Side-chain replacements in an antibody Fv against a Clostridium multi-ubiquitin domain-containing protein

Target sequence, possibly a single domain of the protein: MDQTKSYVFRIVRDSSESADSGEHKIESAKIGILEGTTLKDIPTGTTIEQLKKALTVSKGANIHFVKKNEQDTPEIKDLTELVTDEMEIVVESGTQTVYTIEII

Starting Fv: VH: QVQLVESGGGVVRPGRSLRLSCAASGFTFSDYEMNWVRQAPGKGLEWVAYISTNGDRTYYRDSVKGRFTISRDDSKNTLYLQMNSLRTEDTAVYYCAREVSEKEGWQRSYVYLDVWGLGTTVTVSS VL: DIVMTQSPLSLSVTPGEPASISCRSSQSLVSPEGNNLLDWYLQKPGHSPQLLIYLASNRFSGVPDRFSGSGSGTEYTLKISRVEAEDVGVYYCMQTRKRPLTFGQGTKLEIK

This is the structural model for those sequences.
Amino acid sequence: MDQTKSYVFRIVRDSSESADSGEHKIESAKIGILEGTTLKDIPTGTTIEQLKKALTVSKGANIHFVKKNEQDTPEIKDLTELVTDEMEIVVESGTQTVYTIEII
Amino acid sequence: QVQLVESGGGVVRPGRSLRLSCAASGFTFSDYEMNWVRQAPGKGLEWVAYISTNGDRTYYRDSVKGRFTISRDDSKNTLYLQMNSLRTEDTAVYYCAREVSEKEGWQRSYVYLDVWGLGTTVTVSS
Amino acid sequence: DIVMTQSPLSLSVTPGEPASISCRSSQSLVSPEGNNLLDWYLQKPGHSPQLLIYLASNRFSGVPDRFSGSGSGTEYTLKISRVEAEDVGVYYCMQTRKRPLTFGQGTKLEIK
Repeated sequence: MDQTKSYVFRIVRDSSESADSGEHKIESAKIGILEGTTLKDIPTGTTIEQLKKALTVSKGANIHFVKKNEQDTPEIKDLTELVTDEMEIVVESGTQTVYTIEII
Repeated sequence: QVQLVESGGGVVRPGRSLRLSCAASGFTFSDYEMNWVRQAPGKGLEWVAYISTNGDRTYYRDSVKGRFTISRDDSKNTLYLQMNSLRTEDTAVYYCAREVSEKEGWQRSYVYLDVWGLGTTVTVSS
Repeated sequence: DIVMTQSPLSLSVTPGEPASISCRSSQSLVSPEGNNLLDWYLQKPGHSPQLLIYLASNRFSGVPDRFSGSGSGTEYTLKISRVEAEDVGVYYCMQTRKRPLTFGQGTKLEIK
């Protein structure tokens, strides 16, 4: 039997939970400009809380802010921190997409 | 069984370009983050670049940023390093290395480089 | 960048005798979870590097138990309890706490 993972996953997955299993992206942003996996033109002085509120993510996905160059990807829990270009945004629902940030 | 084989090295003058390839076999290439590490003649190891599993994150050492581009083609099980504006200090053996990372959910906790290629030699001289 | 400093840079050991290699970092390598993010590699003559130790003290698969790693914070040690001829080569520590990943200068081990 060919062991392609797509066949096994389709057979096992019941349809009732399919809405959030494949989607893990930023759908829209009220601050900045979303170009591919780059979130551009974020104003200096924007807090993590303000940016999180301005972002709409895929249904069922979670959003995290992390430091860009850290290997163990510690999540930034202090939402009053200012967003910087030393941070990345991780959007995940089983798998993940990472967004870079450009401050203006 | 698990193997990485680099190619594309050569002798070039400063300012020229080279493209290195790293062919992967014996494992599911798309599951692994990959790195380039270089070693100048008679010198130690120096990390060069990193690429994530789906290619959406790349990192470079400062001295190559803007000149080198790491990329991957998972359909060909191949890692690449495009090296532009080469300098004499880029002279080295270049290794590709497979990264293993331990994750808990979406977060990484630690990494190591468990499989290294055979190396390909780049010489930049005038 | 985190600077990694190894000592000695070279040592010559009689077979069967112990060897010790130290590695010092310019910043702590301890993660928020308490892990010591330091690995050790051996490059045998004419070969590519191979992993020996990860997380400061965990032997990689197939590595003989005469190799041990220890340390925390900014100071780490690789020990070989009884050096064998196959242990010759250059030993590197590498920190994985922050990018860029950085190596020590290497320690060349030779047999007397």

The site combined an acidic loop (N69, E70, Q71, D72, T73, P74, E75) with strand residues H64, V66, E88, V90, E92 and Q96 to V98, plus loop residues H24, T37 and T95. Target residues have no prefix here. Binder residues take H: or L: for the heavy or light chain and are numbered sequentially along each chain.

All structures and outcomes below were computed, with each mutant judged at its predicted interface, and nothing was measured. Each mutant was built on and compared with the working design, meaning the best so far. Initially that was the starting Fv, which the model could not place reliably on the target.

1. H:W106Y, in CDR-H3, was computed to be unfavorable. Tyrosine offers a smaller ring surface than tryptophan, but neither version had a dependable pose, so no contacts explained the result. The starting Fv stayed.

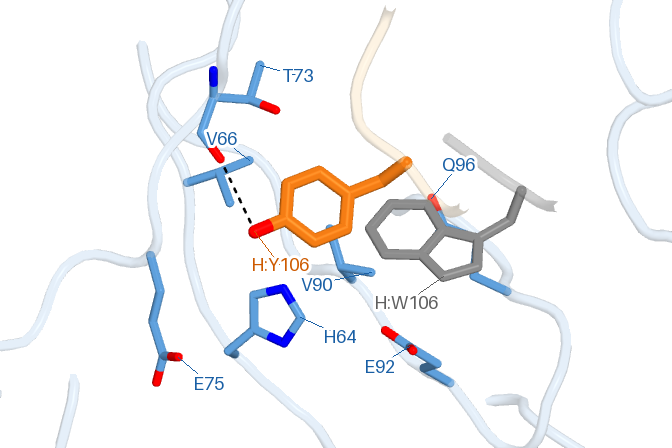
H:W106Y near target H64, V66, V90 and E92, with the old side chain gray, the new one orange and target residues blue. Only one of the repeated predictions is pictured each time, with dashes for its possible hydrogen bonds; the description keeps to bonds found in a majority of the models.

2. H:Q107R in CDR-H3 with L:R59K in CDR-L2 gave a better predicted binder, which became the working design. The Fv now had a credible pose, in which H:R107 formed a salt bridge with D72 and L:K59 made no consistent target contact. A positive charge reaching the acidic loop was the likelier cause, although the replacements were not tested separately.

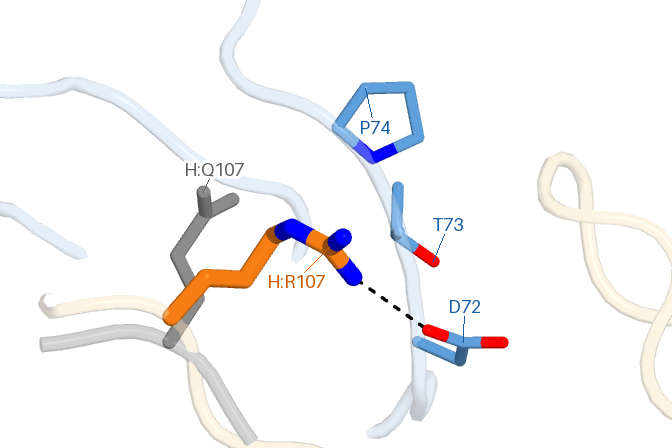
H:Q107R beside target D72, T73 and P74.

3. H:R57F in CDR-H2 with L:R97K in CDR-L3 underperformed badly in silico and was dropped. H:R57 had paired with E88 and rested against V98, while L:R97 had a salt bridge to E70 and a backbone hydrogen bond to Q71. The mutant could not be placed with confidence. Phenylalanine removed a charge and lysine shortened the reach of another, and either could have contributed.

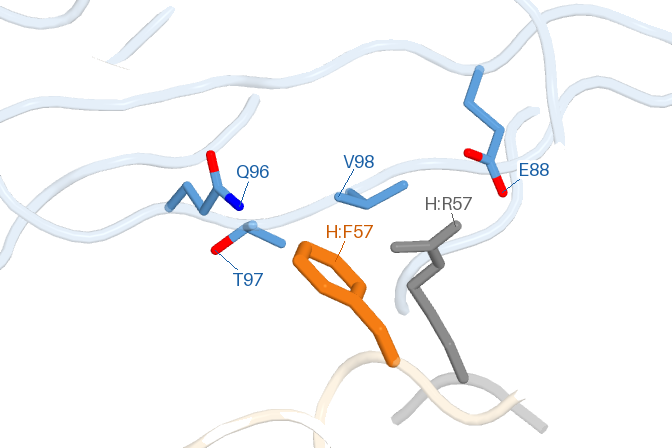
H:R57F with target E88, Q96, T97 and V98.

4. H:D31Y, in CDR-H1, left the Fv less likely to bind, by the model, and was not kept. The aspartate had only grazed I11, yet with tyrosine the pose became uncertain. So faint a contact did not account for the loss.

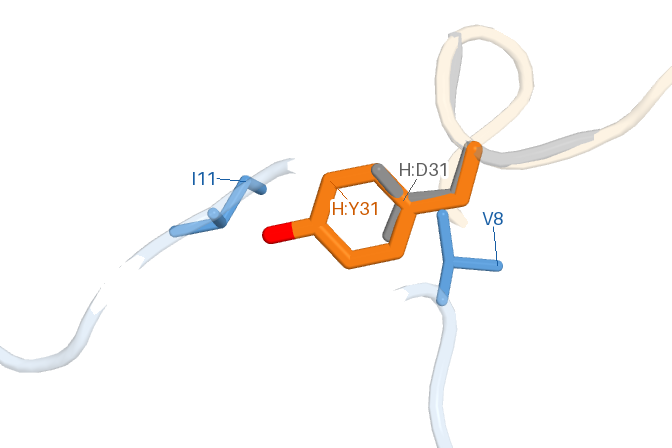
H:D31Y near target V8 and I11.

5. H:Y32E in CDR-H1 with L:S31M in CDR-L1 was computed to be strongly unfavorable and was discarded. H:Y32 had no persistent target contact, but L:S31 had sat against D72 and hydrogen-bonded to it. No reliable pose remained. Methionine lacks serine's hydroxyl, and glutamate added negative charge to a binder facing an acidic site, so both were plausible causes.

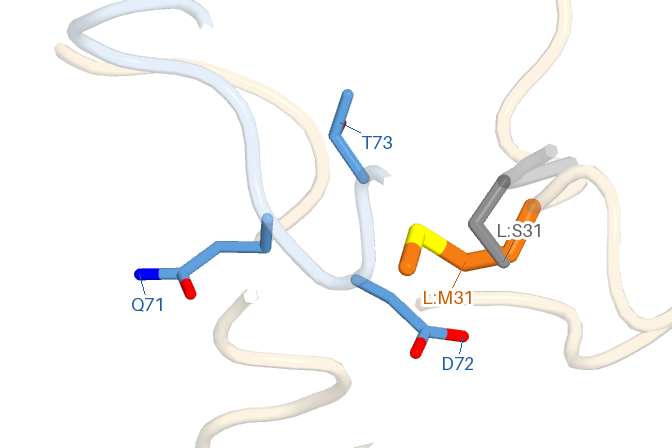
L:S31M alongside target Q71, D72 and T73.

6. H:Y59H in CDR-H2 with L:P32I in CDR-L1 made a poorer predicted binder, so neither was retained. H:Y59 had hydrogen-bonded to E88, and L:P32 had lain against T73 and P74. The mutant's placement was unresolved. Histidine may have been too short to reach E88, or losing proline may have loosened CDR-L1.

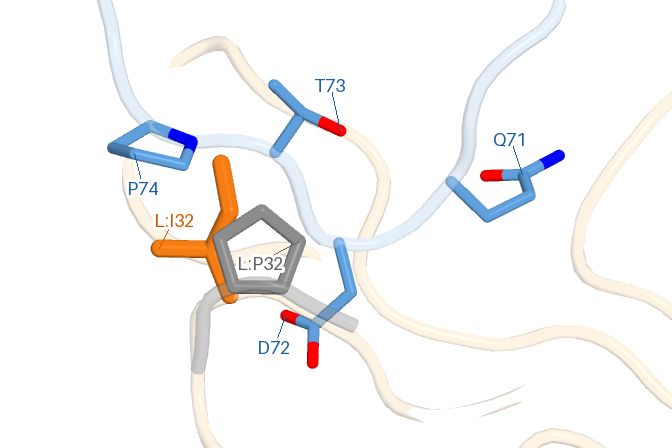
L:P32I beside target residues Q71 to P74.

7. With H:W106Y and H:Y110N, both in CDR-H3, the Fv was far less likely to bind, by the model, and the working design stood. H:W106 had packed against H64, V66, E75, V90 and E92, with a backbone hydrogen bond to Q96, whereas H:Y110 had no stable target contact. The mutant lacked a trustworthy pose. Together with the first mutant, this suggested that tyrosine could not stand in for the broad indole ring, though H:Y110N may also have disturbed the loop.

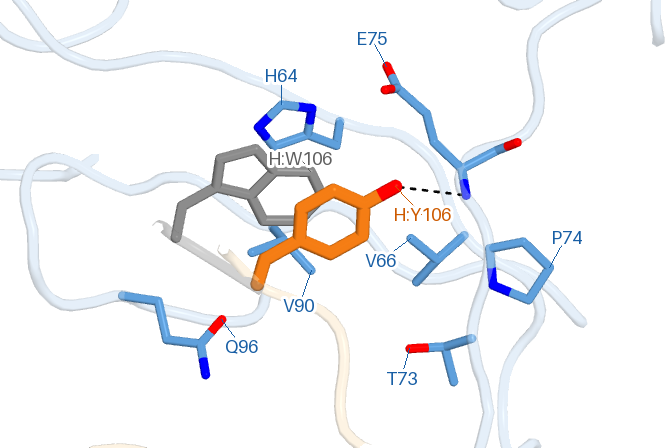
H:W106Y among target H64, V66, E75, V90 and Q96.

8. H:R57K in CDR-H2 with H:Y112Q in CDR-H3 performed about the same in silico and was not adopted. In a shifted pose, lysine kept the V98 contact but not the salt bridge to E88. Neither residue at H:112 engaged the target steadily. The salt bridge from H:57 therefore looked dispensable.

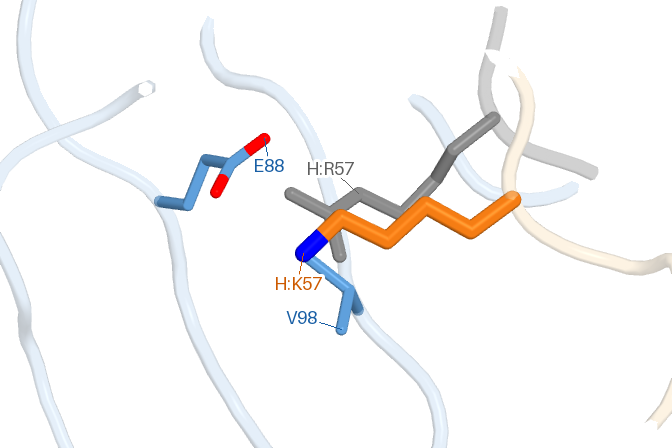
H:R57K with target E88 and V98.

9. H:S109R in CDR-H3 with L:E33S in CDR-L1 outperformed the working design in silico and replaced it. H:S109 had merely brushed Q71 and D72, whereas arginine formed a salt bridge with D72. L:E33 had pressed against that same aspartate, and serine instead hydrogen-bonded to it through backbone and side chain. Adding a positive partner while removing a like charge probably suited D72, though the credit could not be divided. As the pose moved, H:R107 gained a hydrogen bond to the D72 backbone and contact with P74, and L:P32 traded T73 for D72. The L:N35 hydrogen bond to D72 and the L:R97 salt bridge to E70 were lost.

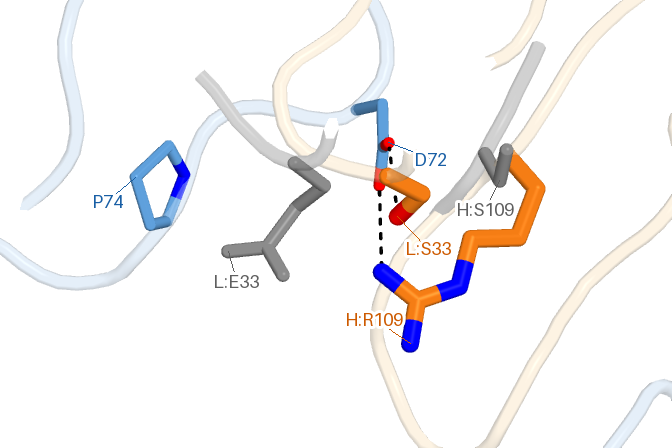
L:E33S and H:S109R near target D72 and P74.

10. H:R109N in CDR-H3 with L:P32R in CDR-L1 was computed to be unfavorable and was set aside. L:R32 made a salt bridge and a backbone hydrogen bond with D72 and lay along D72 to P74, while L:R97 regained E70 in the altered pose. However, H:N109 scarcely reached Q71 and D72, and H:R107 lost its hold on D72. A light-chain arginine apparently could not make up for the CDR-H3 contacts.

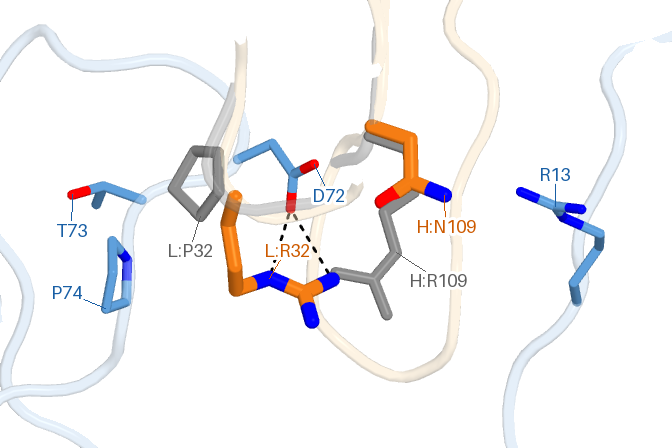
L:P32R and H:R109N with target R13, D72, T73 and P74.

11. H:W106S in CDR-H3 with L:P32Y in CDR-L1 underperformed in silico and went no further. Serine preserved the backbone hydrogen bond to Q96 but none of the tryptophan's packing. L:Y32 touched T73 and P74 in place of D72 and P74, and the pose shift passed the E70 salt bridge from L:K98 to L:R97. Uncovering the patch around V66 and V90 seemed the likeliest cost.

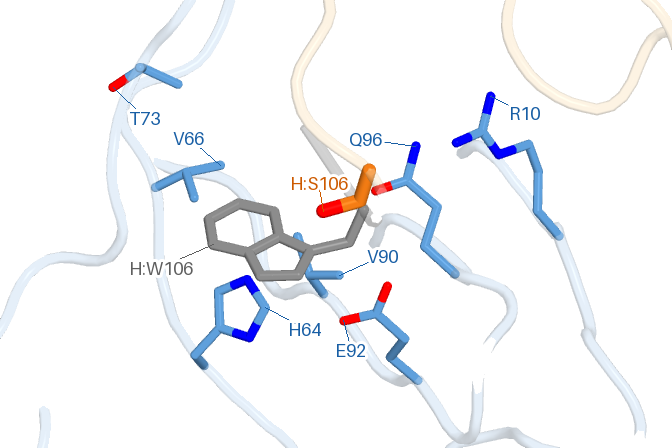
H:W106S among target H64, V66, V90, E92 and Q96.

12. H:D56H in CDR-H2 with H:R108H in CDR-H3 was computed to be roughly neutral, leaving the working design unchanged. H:D56 had skimmed T37 and Q96 to V98, and histidine skimmed only T37. H:H108 kept the backbone-to-backbone hydrogen bond with D72 and added a backbone hydrogen bond to Q71. With the pose adjusted, L:R97 recovered E70 and L:R99 lost a hydrogen bond to N69. H:108 bound through its main chain, which probably explained its tolerance.

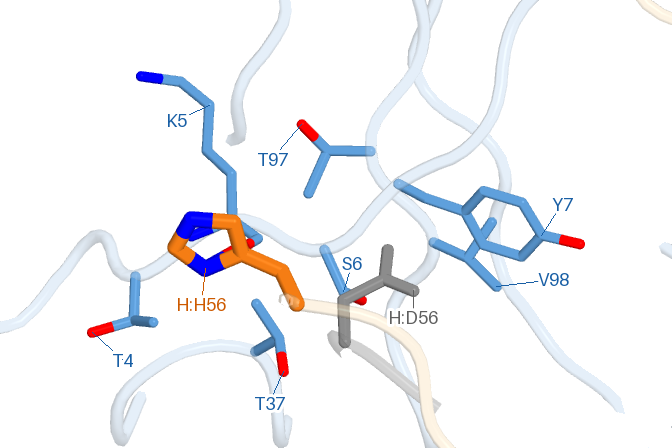
H:D56H near target T37, T97 and V98.

13. H:R57T alone, in CDR-H2, yielded a better predicted binder and became the working design. By this stage the arginine only leaned on V98, and threonine did likewise. The gains came elsewhere as the pose shifted: H:N54 hydrogen-bonded to the Q96 backbone, and salt bridges formed from L:R97 to E70 and from L:R99 to E88. The compact side chain may have let the Fv settle better and left E88 accessible to L:R99.

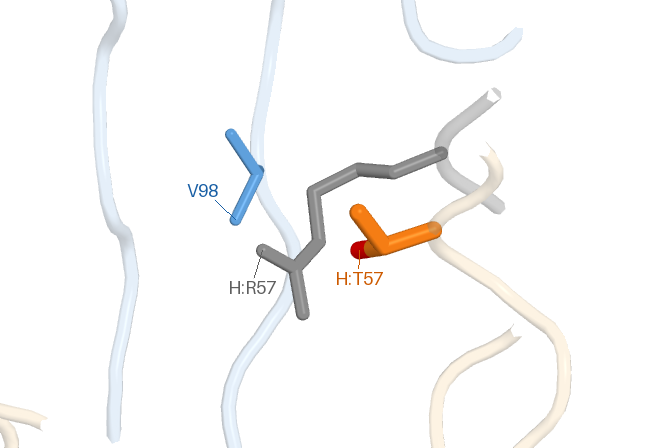
H:R57T beside target V98.

14. H:T57R in CDR-H2 with L:R99L in CDR-L3 was less likely to bind, by the model, and was rejected. H:R57 kept the V98 contact and paired with E88, but the pose moved and H:N54 lost its bond to Q96. Leucine retained the packing and backbone hydrogen bond at N69 while giving up the other hydrogen bond there and the salt bridge to E88. This suggested that E88 was better approached from L:99 than from H:57.

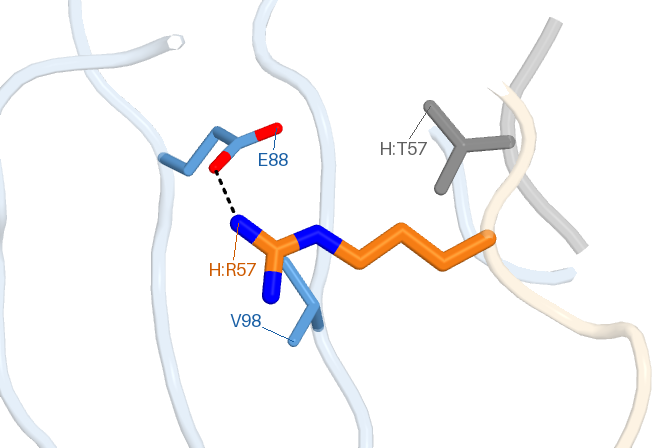
H:T57R with target E88 and V98.

15. H:D56Y, in CDR-H2, made little difference in silico and was not carried forward. Aspartate had made glancing contact with H24, T37 and T97, while tyrosine packed against T97. Extra contact at this apparently peripheral position brought no clear benefit.

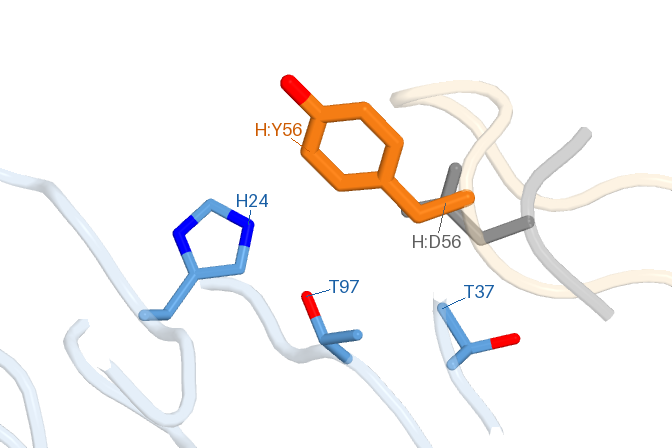
H:D56Y near target H24, T37 and T97.

16. L:P32A, in CDR-L1, gave a comparable predicted binder, and proline stayed. Alanine kept the contact with P74 and lost the one with D72. Neither the proline ring nor its packing on D72 appeared essential.

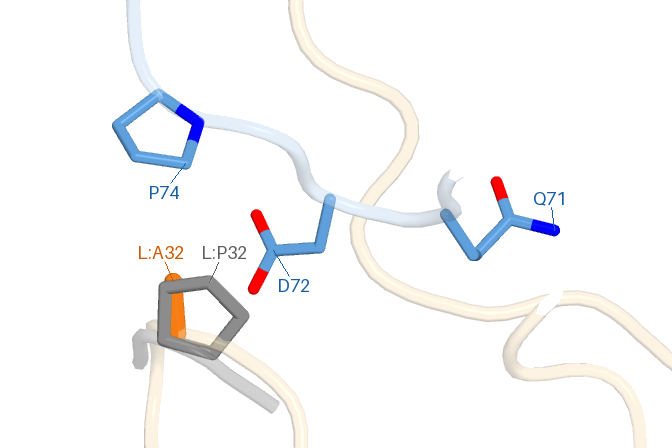
L:P32A alongside target Q71, D72 and P74.

The best design overall was mutant 13, carrying H:R57T, H:Q107R, H:S109R, L:E33S and L:R59K. It was a far better predicted binder than the starting Fv, although its interface was modelled with only moderate confidence.

Final Fv: VH: QVQLVESGGGVVRPGRSLRLSCAASGFTFSDYEMNWVRQAPGKGLEWVAYISTNGDTTYYRDSVKGRFTISRDDSKNTLYLQMNSLRTEDTAVYYCAREVSEKEGWRRRYVYLDVWGLGTTVTVSS VL: DIVMTQSPLSLSVTPGEPASISCRSSQSLVSPSGNNLLDWYLQKPGHSPQLLIYLASNKFSGVPDRFSGSGSGTEYTLKISRVEAEDVGVYYCMQTRKRPLTFGQGTKLEIK

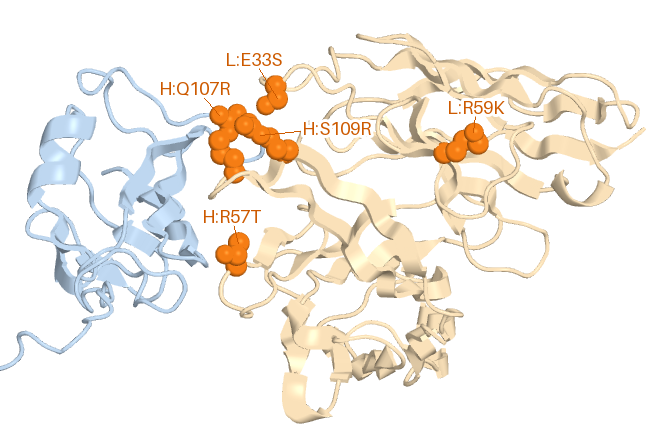
The final complex, with the target pale blue, the binder pale orange and side chains that differ from the start as orange spheres.

For this target, the predictions favored positive charges and small hydrogen-bond donors around the acidic loop. D72 was the hub, met by arginines at H:107 and H:109 and serines at L:31 and L:33. In CDR-L3, L:R97 and L:K98 paired with E70, while L:R99 engaged N69 and E88. On the strands, the preferred arrangement had tryptophan at H:106 covering H64, V66 and V90, a compact threonine at H:57 against V98, and hydrogen bonds from H:Y59 to E88 and H:N54 to Q96.

The predictions argued against shrinking H:106 and, on the evidence of paired replacements only, against an acid at L:33, methionine at L:31, or removing the charge at H:109 or L:99. They tolerated histidine or tyrosine at H:56, histidine at H:108 and alanine at L:32. Positive charge seemed to help only where it was well placed, since threonine outperformed arginine at H:57 in silico even beside this acidic surface.